Biochemist: The target is an HU domain-containing protein from Bacteroidales: MNKKELIRAISRELNPPMSQDKITLILDKAVEITKRTLATGEPVKWAGFGSFVLKDVPPRYYYSTKQKKYTTSKGSKRITFVPSRAK

The starting minibinder is: NNKKKEKEQIFIIKAIIAVYIAAELAKLFIEEEEDEDEDEKKKIKENAYELVKAVVDNAIIIAKEKGLSSKVYRIIKKIAEIILKRILKQ

Modelled complex:
Amino acid sequence: MNKKELIRAISRELNPPMSQDKITLILDKAVEITKRTLATGEPVKWAGFGSFVLKDVPPRYYYSTKQKKYTTSKGSKRITFVPSRAK
Amino acid sequence: NNKKKEKEQIFIIKAIIAVYIAAELAKLFIEEEEDEDEDEKKKIKENAYELVKAVVDNAIIIAKEKGLSSKVYRIIKKIAEIILKRILKQ
């Protein structure tokens, strides 16, 4: 299923159906804005629902099967979702 | 009754937007120590599943607390499965 088929499926599940052009615009903008906001380190909060947050993953010591030895990872980040009920 | 139906549609739209964000962003910011280079796609798929699942589970809990019909949960789950299949079959 390509993106156009996904958008059509979303529109059909709504009653009344929502314009496919509006769905595309909203989805694309929501992803773009969320990505840009998270890149600055700021969470994206949805009141009464939850937050998209960039979480730090610290460096760790691990066995690398590729290098066949223990090595130290570089720290990284991951996107997480924190539900409003997580408190 | 028509106002409840409209509230349910708005909630479905919000949940779908959140699921789509989760699925699209799951592949970002994955820079890890790497056991295997070809496992990057596997990590993206696992992250997408976990993130989408967290969003869907939360949406269902909230919909139940708001007294929304079971149709709301089914639509959200249906669309989430479609979004996940698109990414997981990539």

Structural biologist: Every structure and binding outcome here comes from prediction, not measurement.

Biochemist: What does K27F/N47E/N58H do to the binder?

Structural biologist: K27 and N47 make no lasting target contact, while N58 hydrogen-bonds to the target's F49 backbone. This is a predicted gain, and becomes the parent sequence. H58 keeps that bond and adds one to the target's S84 backbone, and E47 forms a salt bridge with target R78. Either could help.

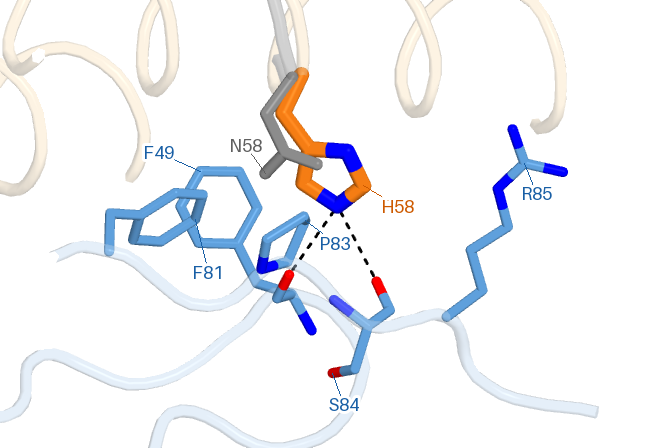
N58H beside target F49, F81, P83 and S84, with the old side chain gray, the new orange and the target blue. The close-ups each come from a single predicted structure, whose polar contacts are dashed; some don't hold up in repeat predictions, and the text doesn't count them.

Biochemist: And I13W/I17Y/Y20D/D37F?

Structural biologist: I13, I17 and Y20, on helix 1, cover target L14, I26, L27 and V31; loop residue D37 is peripheral. The predicted loss is large. The new aromatics find contacts, but D20 gives up target L6 and V31 while pairing with K3. Charge probably suits this greasy surface poorly.

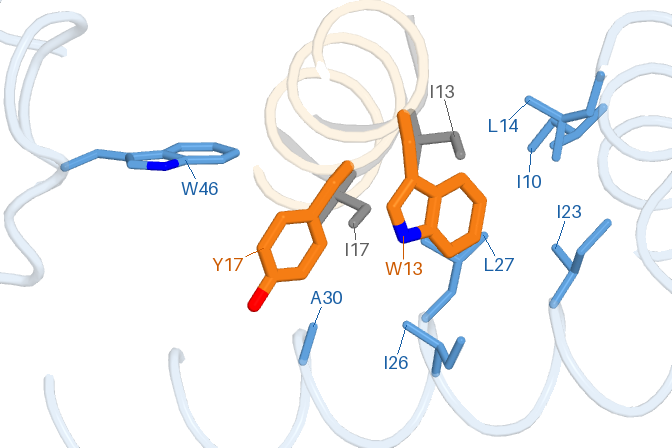
I13W and I17Y near target L14, I26, L27 and W46.

Biochemist: What about L25K/E33K/D37E/L51Q?

Structural biologist: L25 lies against target V31, T34, K35 and I79, E33 binds the K74 backbone, D37 grazes Y63, and L51 rests on I79 through F81. A large predicted loss follows. Both new lysines disengage, and Q51 leaves target I79. Lost hydrophobic contact and extra positive charge near a basic target may both hurt.

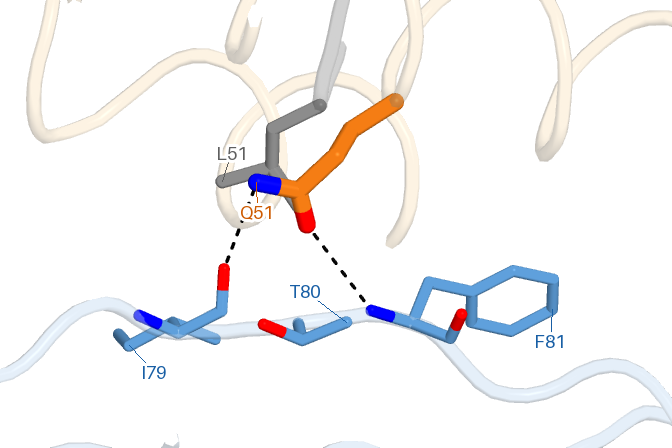
L51Q beside target I79, T80 and F81.

Biochemist: How does Q9Y/L28A/I82L/K85M fare?

Structural biologist: Q9 meets the target's L14–P16 loop, L28 its K35 and I82 its M1; K85 is free. It brings a predicted gain, so all four mutations enter the parent sequence. Y9 lies against target P16, L82 reaches L6, and binder F29 adds target K35 and L38. Better nonpolar packing is a plausible cause.

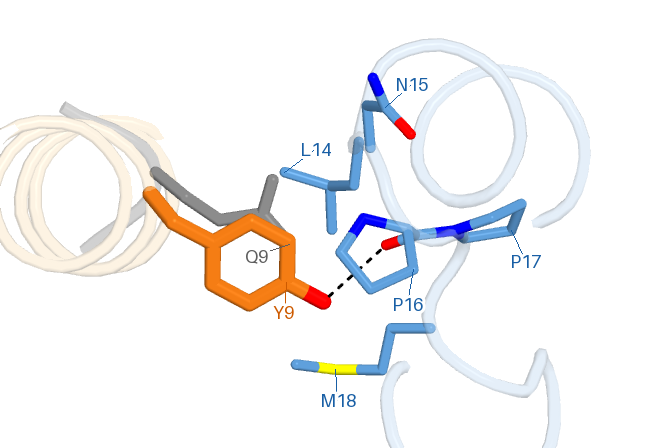
Q9Y beside target L14, N15 and P16.

Biochemist: What happens with I21T/Y49K/R86M?

Structural biologist: I21 sits among target A30, V31, T34 and F52, R86 touches M1, and Y49 is off the interface. The prediction is essentially unchanged, and the parent sequence stays. T21 keeps only target V31 and T34, while M86 spreads from M1 to L6, perhaps compensating.

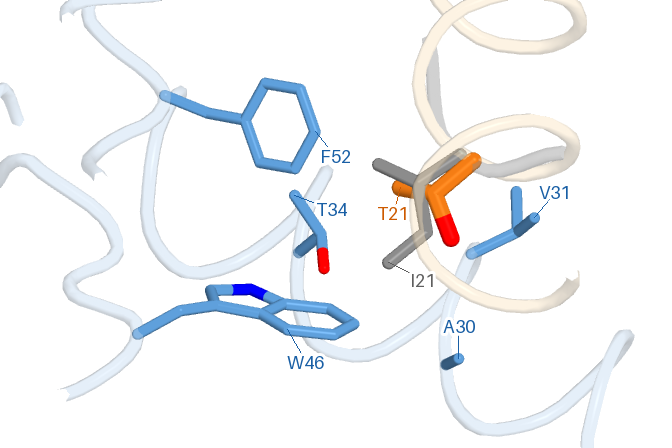
I21T among target A30, V31, T34 and F52.

Biochemist: And A18L/A22R/I30V?

Structural biologist: A18 contacts target W46 and F49; A22 just brushes F52, and I30 skims S76 and K77. Again there is no appreciable predicted change, so nothing carries forward. L18 reaches further, to target F52 and F81, and R22 bonds to the I79 backbone. There seems to be room here, without a net reward.

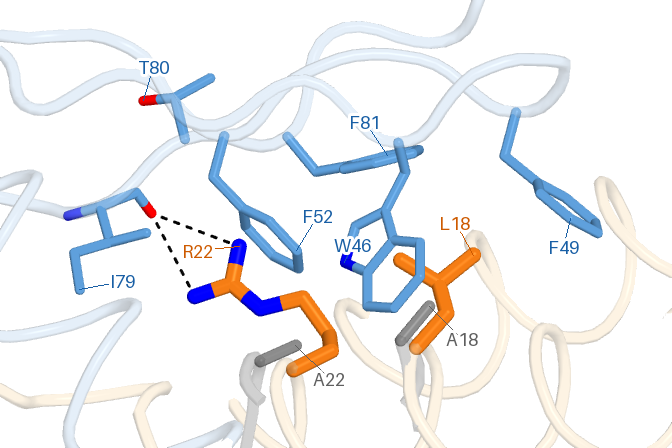
A18L and A22R near target W46, F49, F52 and I79.

Biochemist: What of I16M/E40S/A54I/I79E?

Structural biologist: Binder I16 and I79 both touch target I10, E40 pairs with R60, and A54 grazes F81. This design shows a predicted loss. I54 settles against target F81, but the I10 contacts and R60 salt bridge go, and E79 lies near target E5, where repulsion may add to the cost.

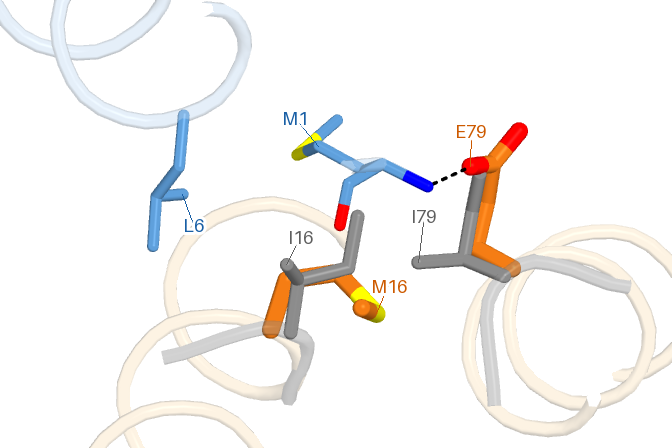
I79E and I16M near target M1 and L6, with the old binder overlaid on the new pose.

Biochemist: Where does K14E/F29Y/E65V/I79L lead?

Structural biologist: Loop residue F29 nestles among target K35, L38, A39, L54 and K77. E65 pairs with target R85, I79 touches I10 and E13, and K14 skims W46. The result is a large predicted loss. The binder repositions, Y29 moves to target R78 and I79, and the R85 salt bridge disappears. F29's pocket may not accommodate a hydroxyl.

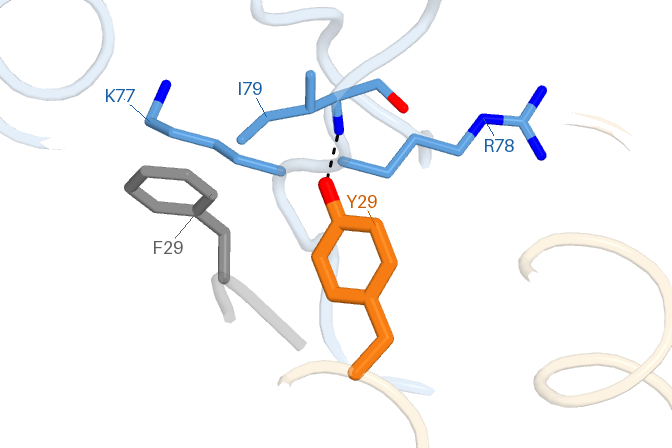
F29Y near target K77, R78 and I79, with the old binder overlaid on the new pose.

Biochemist: How about I21F/L25K/E31D/E33S?

Structural biologist: I21 and L25 share target V31 and T34, while E31 and E33 lie by K74. Here too the predicted loss is large. F21 finds target L38, but K25 retains only I79, and D31 and S33 lose touch. Stripping the leucine and glutamate contacts probably outweighs anything the ring adds.

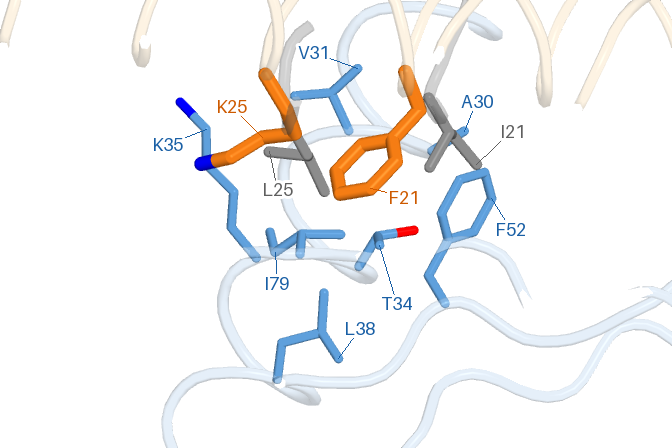
I21F and L25K near target V31, T34, L38 and I79.

Biochemist: And K14I/I16T/E33R/I83L?

Structural biologist: K14 brushes target W46, I16 touches I10, E33 binds the K74 backbone, and I83 meets L6. They give a large predicted loss. The binder sits differently, R33 loses that backbone bond, and L83 disengages. Arginine may be unwelcome on the target's lysine-rich arm, though the movement blurs the cause.

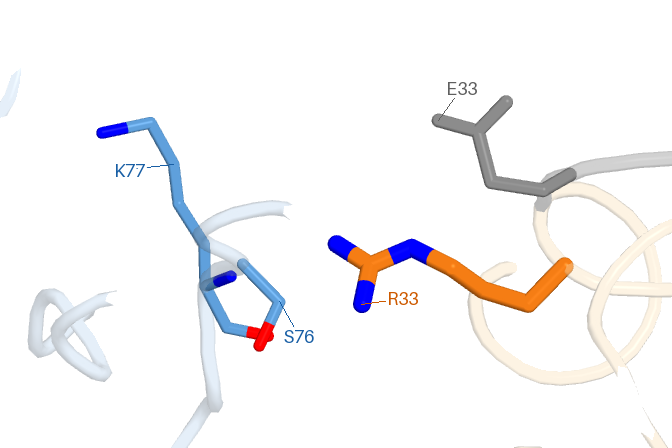
E33R near target S76 and K77, with the old binder overlaid on the new pose.

Biochemist: What does F29I/E33K/E36Q/I75S do?

Structural biologist: F29 fills its pocket by target L38, E33 and E36 engage K74 and R60, and I75 touches E13. A large loss is predicted. S75 hydrogen-bonds to target E13, but I29 reaches only I79, and K33 and Q36 detach. The binder's loop apparently loses both its hydrophobic and polar grip.

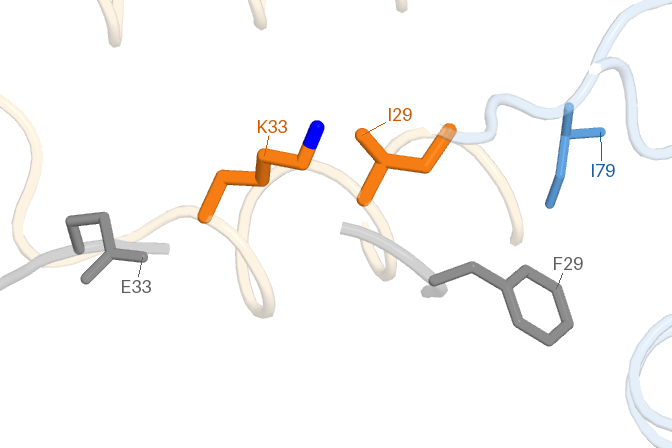
F29I and E33K with target I79, the old binder overlaid on the new pose.

Biochemist: And Y9K/I21H/E47D?

Structural biologist: Y9 holds the target's L14–P16 loop, I21 faces V31 and F52, and E47 pairs with R78. This comes out as a large predicted loss. D47 keeps the salt bridge and H21 bonds to target T34, but K9 leaves the loop and the binder shifts. Losing the tyrosine may unseat that end of helix 1.

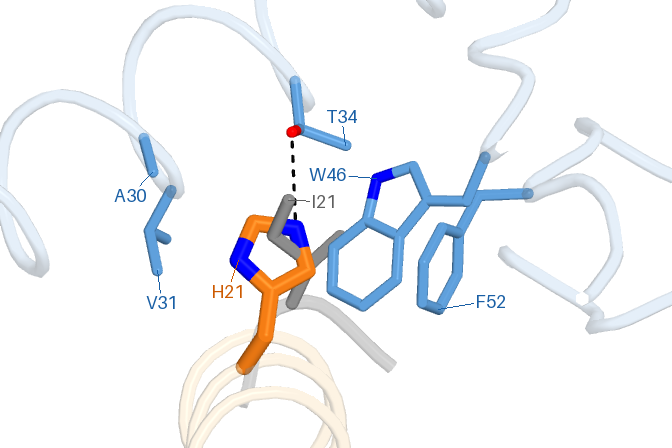
I21H among target A30, V31, T34, W46 and F52.

Biochemist: What comes of I16L/F29W/I30W/V55W?

Structural biologist: I16 meets target I10, F29 occupies its pocket, I30 skims K77, and V55 touches F49, F52 and F81. The predictions show a large loss. L16 and W55 keep their partners and W30 finds target R78, but W29 loses L38, A39 and the K77 backbone bond. The added bulk may distort the fit.

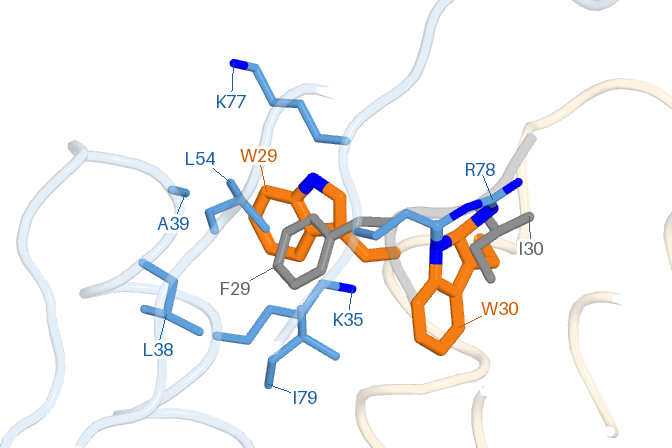
F29W and I30W near target K35, L54, K77 and R78.

Biochemist: How does K14R/L51F/R86E compare?

Structural biologist: K14 grazes target W46, L51 rests on T80 and F81, and R86 on M1. It registers a predicted loss. F51 adds target F52 and I79, yet binder L25 slips off target V31 and T34, and F29 off K35. The larger ring may displace its neighbours.

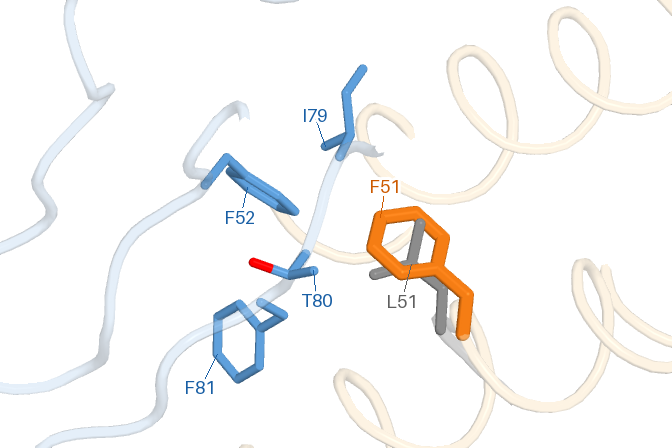
L51F beside target F52, I79, T80 and F81.

Biochemist: What about F29Q/E31Q/E40K/E47D?

Structural biologist: F29 sits by target L38 and L54, E31 skims K74, and E40 and E47 pair with R60 and R78. The outcome is a large predicted loss. The binder moves, Q29 abandons the pocket and K40 loses target R60, though D47 stays paired. A polar amide likely cannot replace the phenyl ring.

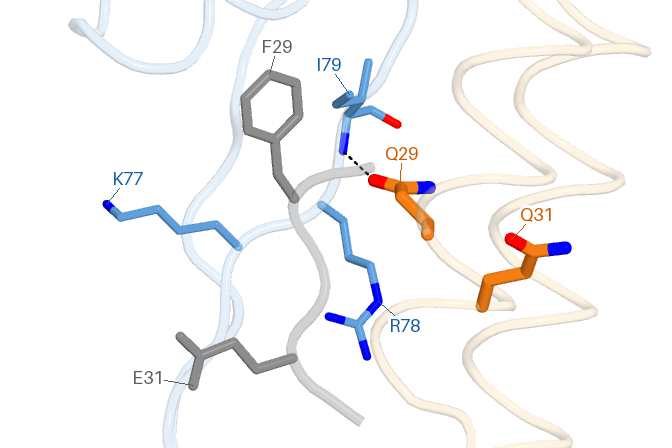
F29Q and E31Q near target K77, R78 and I79, with the old binder overlaid on the new pose.

Biochemist: And Y9L/E33Q/I79Y?

Structural biologist: Y9 bonds to the target's P16 backbone, E33 to its K74 backbone, and I79 touches I10 and E13. Together the mutations bring a large predicted loss. In the altered pose, L9 touches only target E13, Q33 is free, and Y79 moves to M1 and N2. Several anchors seem to fail at once.

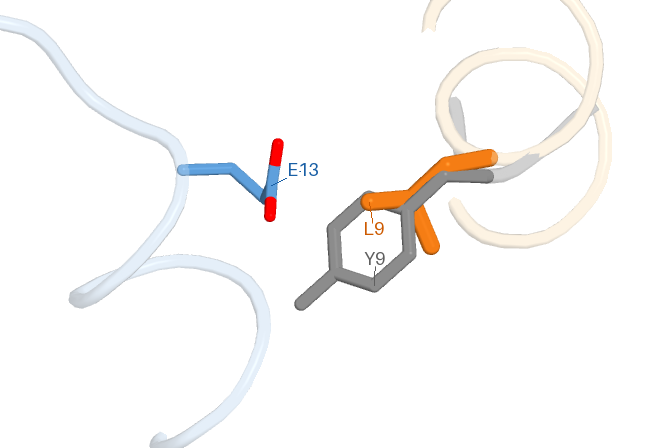
Y9L near target E13, with the old binder overlaid on the new pose.

Biochemist: What happens with Y9S/L82F/R86M?

Structural biologist: Y9 lies along target L14–P16, L82 touches M1 and L6, and R86 touches M1. The predicted loss is large. S9 keeps just a bond to the target's N15 backbone, F82 loses L6, and M86 hardly reaches M1. R86M appeared earlier in a neutral design, so the other two mutations are likelier causes.

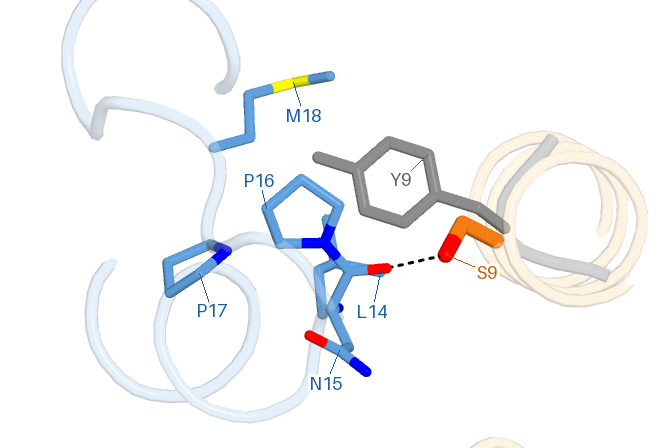
Y9S beside target L14, N15 and P16.

Biochemist: Which design is best overall?

Structural biologist: The one carrying Q9Y/K27F/L28A/N47E/N58H/I82L/K85M, a predicted gain over the start with a confidently modelled interface: NNKKKEKEYIFIIKAIIAVYIAAELAFAFIEEEEDEDEDEKKKIKEEAYELVKAVVDHAIIIAKEKGLSSKVYRIIKKIAELILMRILKQ

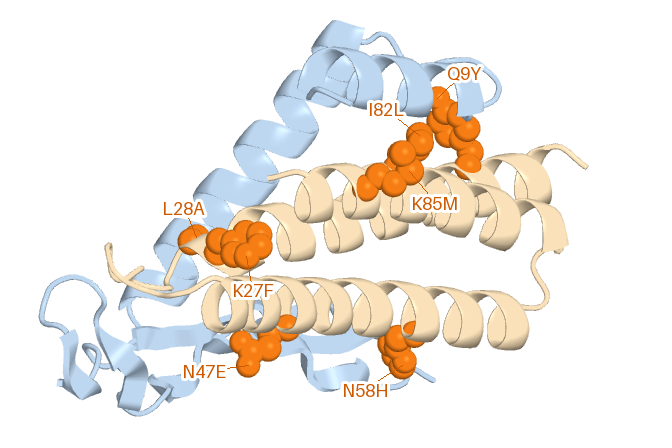
The final complex, target pale blue and binder pale orange, with side chains that differ from the start as orange spheres.

Biochemist: So what does this target want?

Structural biologist: The predictions favor a hydrophobic core: binder I13, I17, Y20, I21 and L25 along the target's helical surface, L51 and V55 against its F81, and aliphatic residues at 79, 82 and 83 by its L6 and I10. Around that, they favor binder Y9 on the target's L14–P16 loop, F29 in the L38/L54 pocket, and H58 bonding to target backbone. Binder glutamates at 33, 36, 40, 47 and 65 suit the basic rim, while positions 18 and 22 appear to tolerate larger residues.

They argue against charge at binder positions 20 and 25, lysine or arginine facing the basic arm, and replacing Y9, F29 or E33. Every design that replaced one of those three shows a large predicted loss, although mutations always came in groups, so each one's share remains an inference.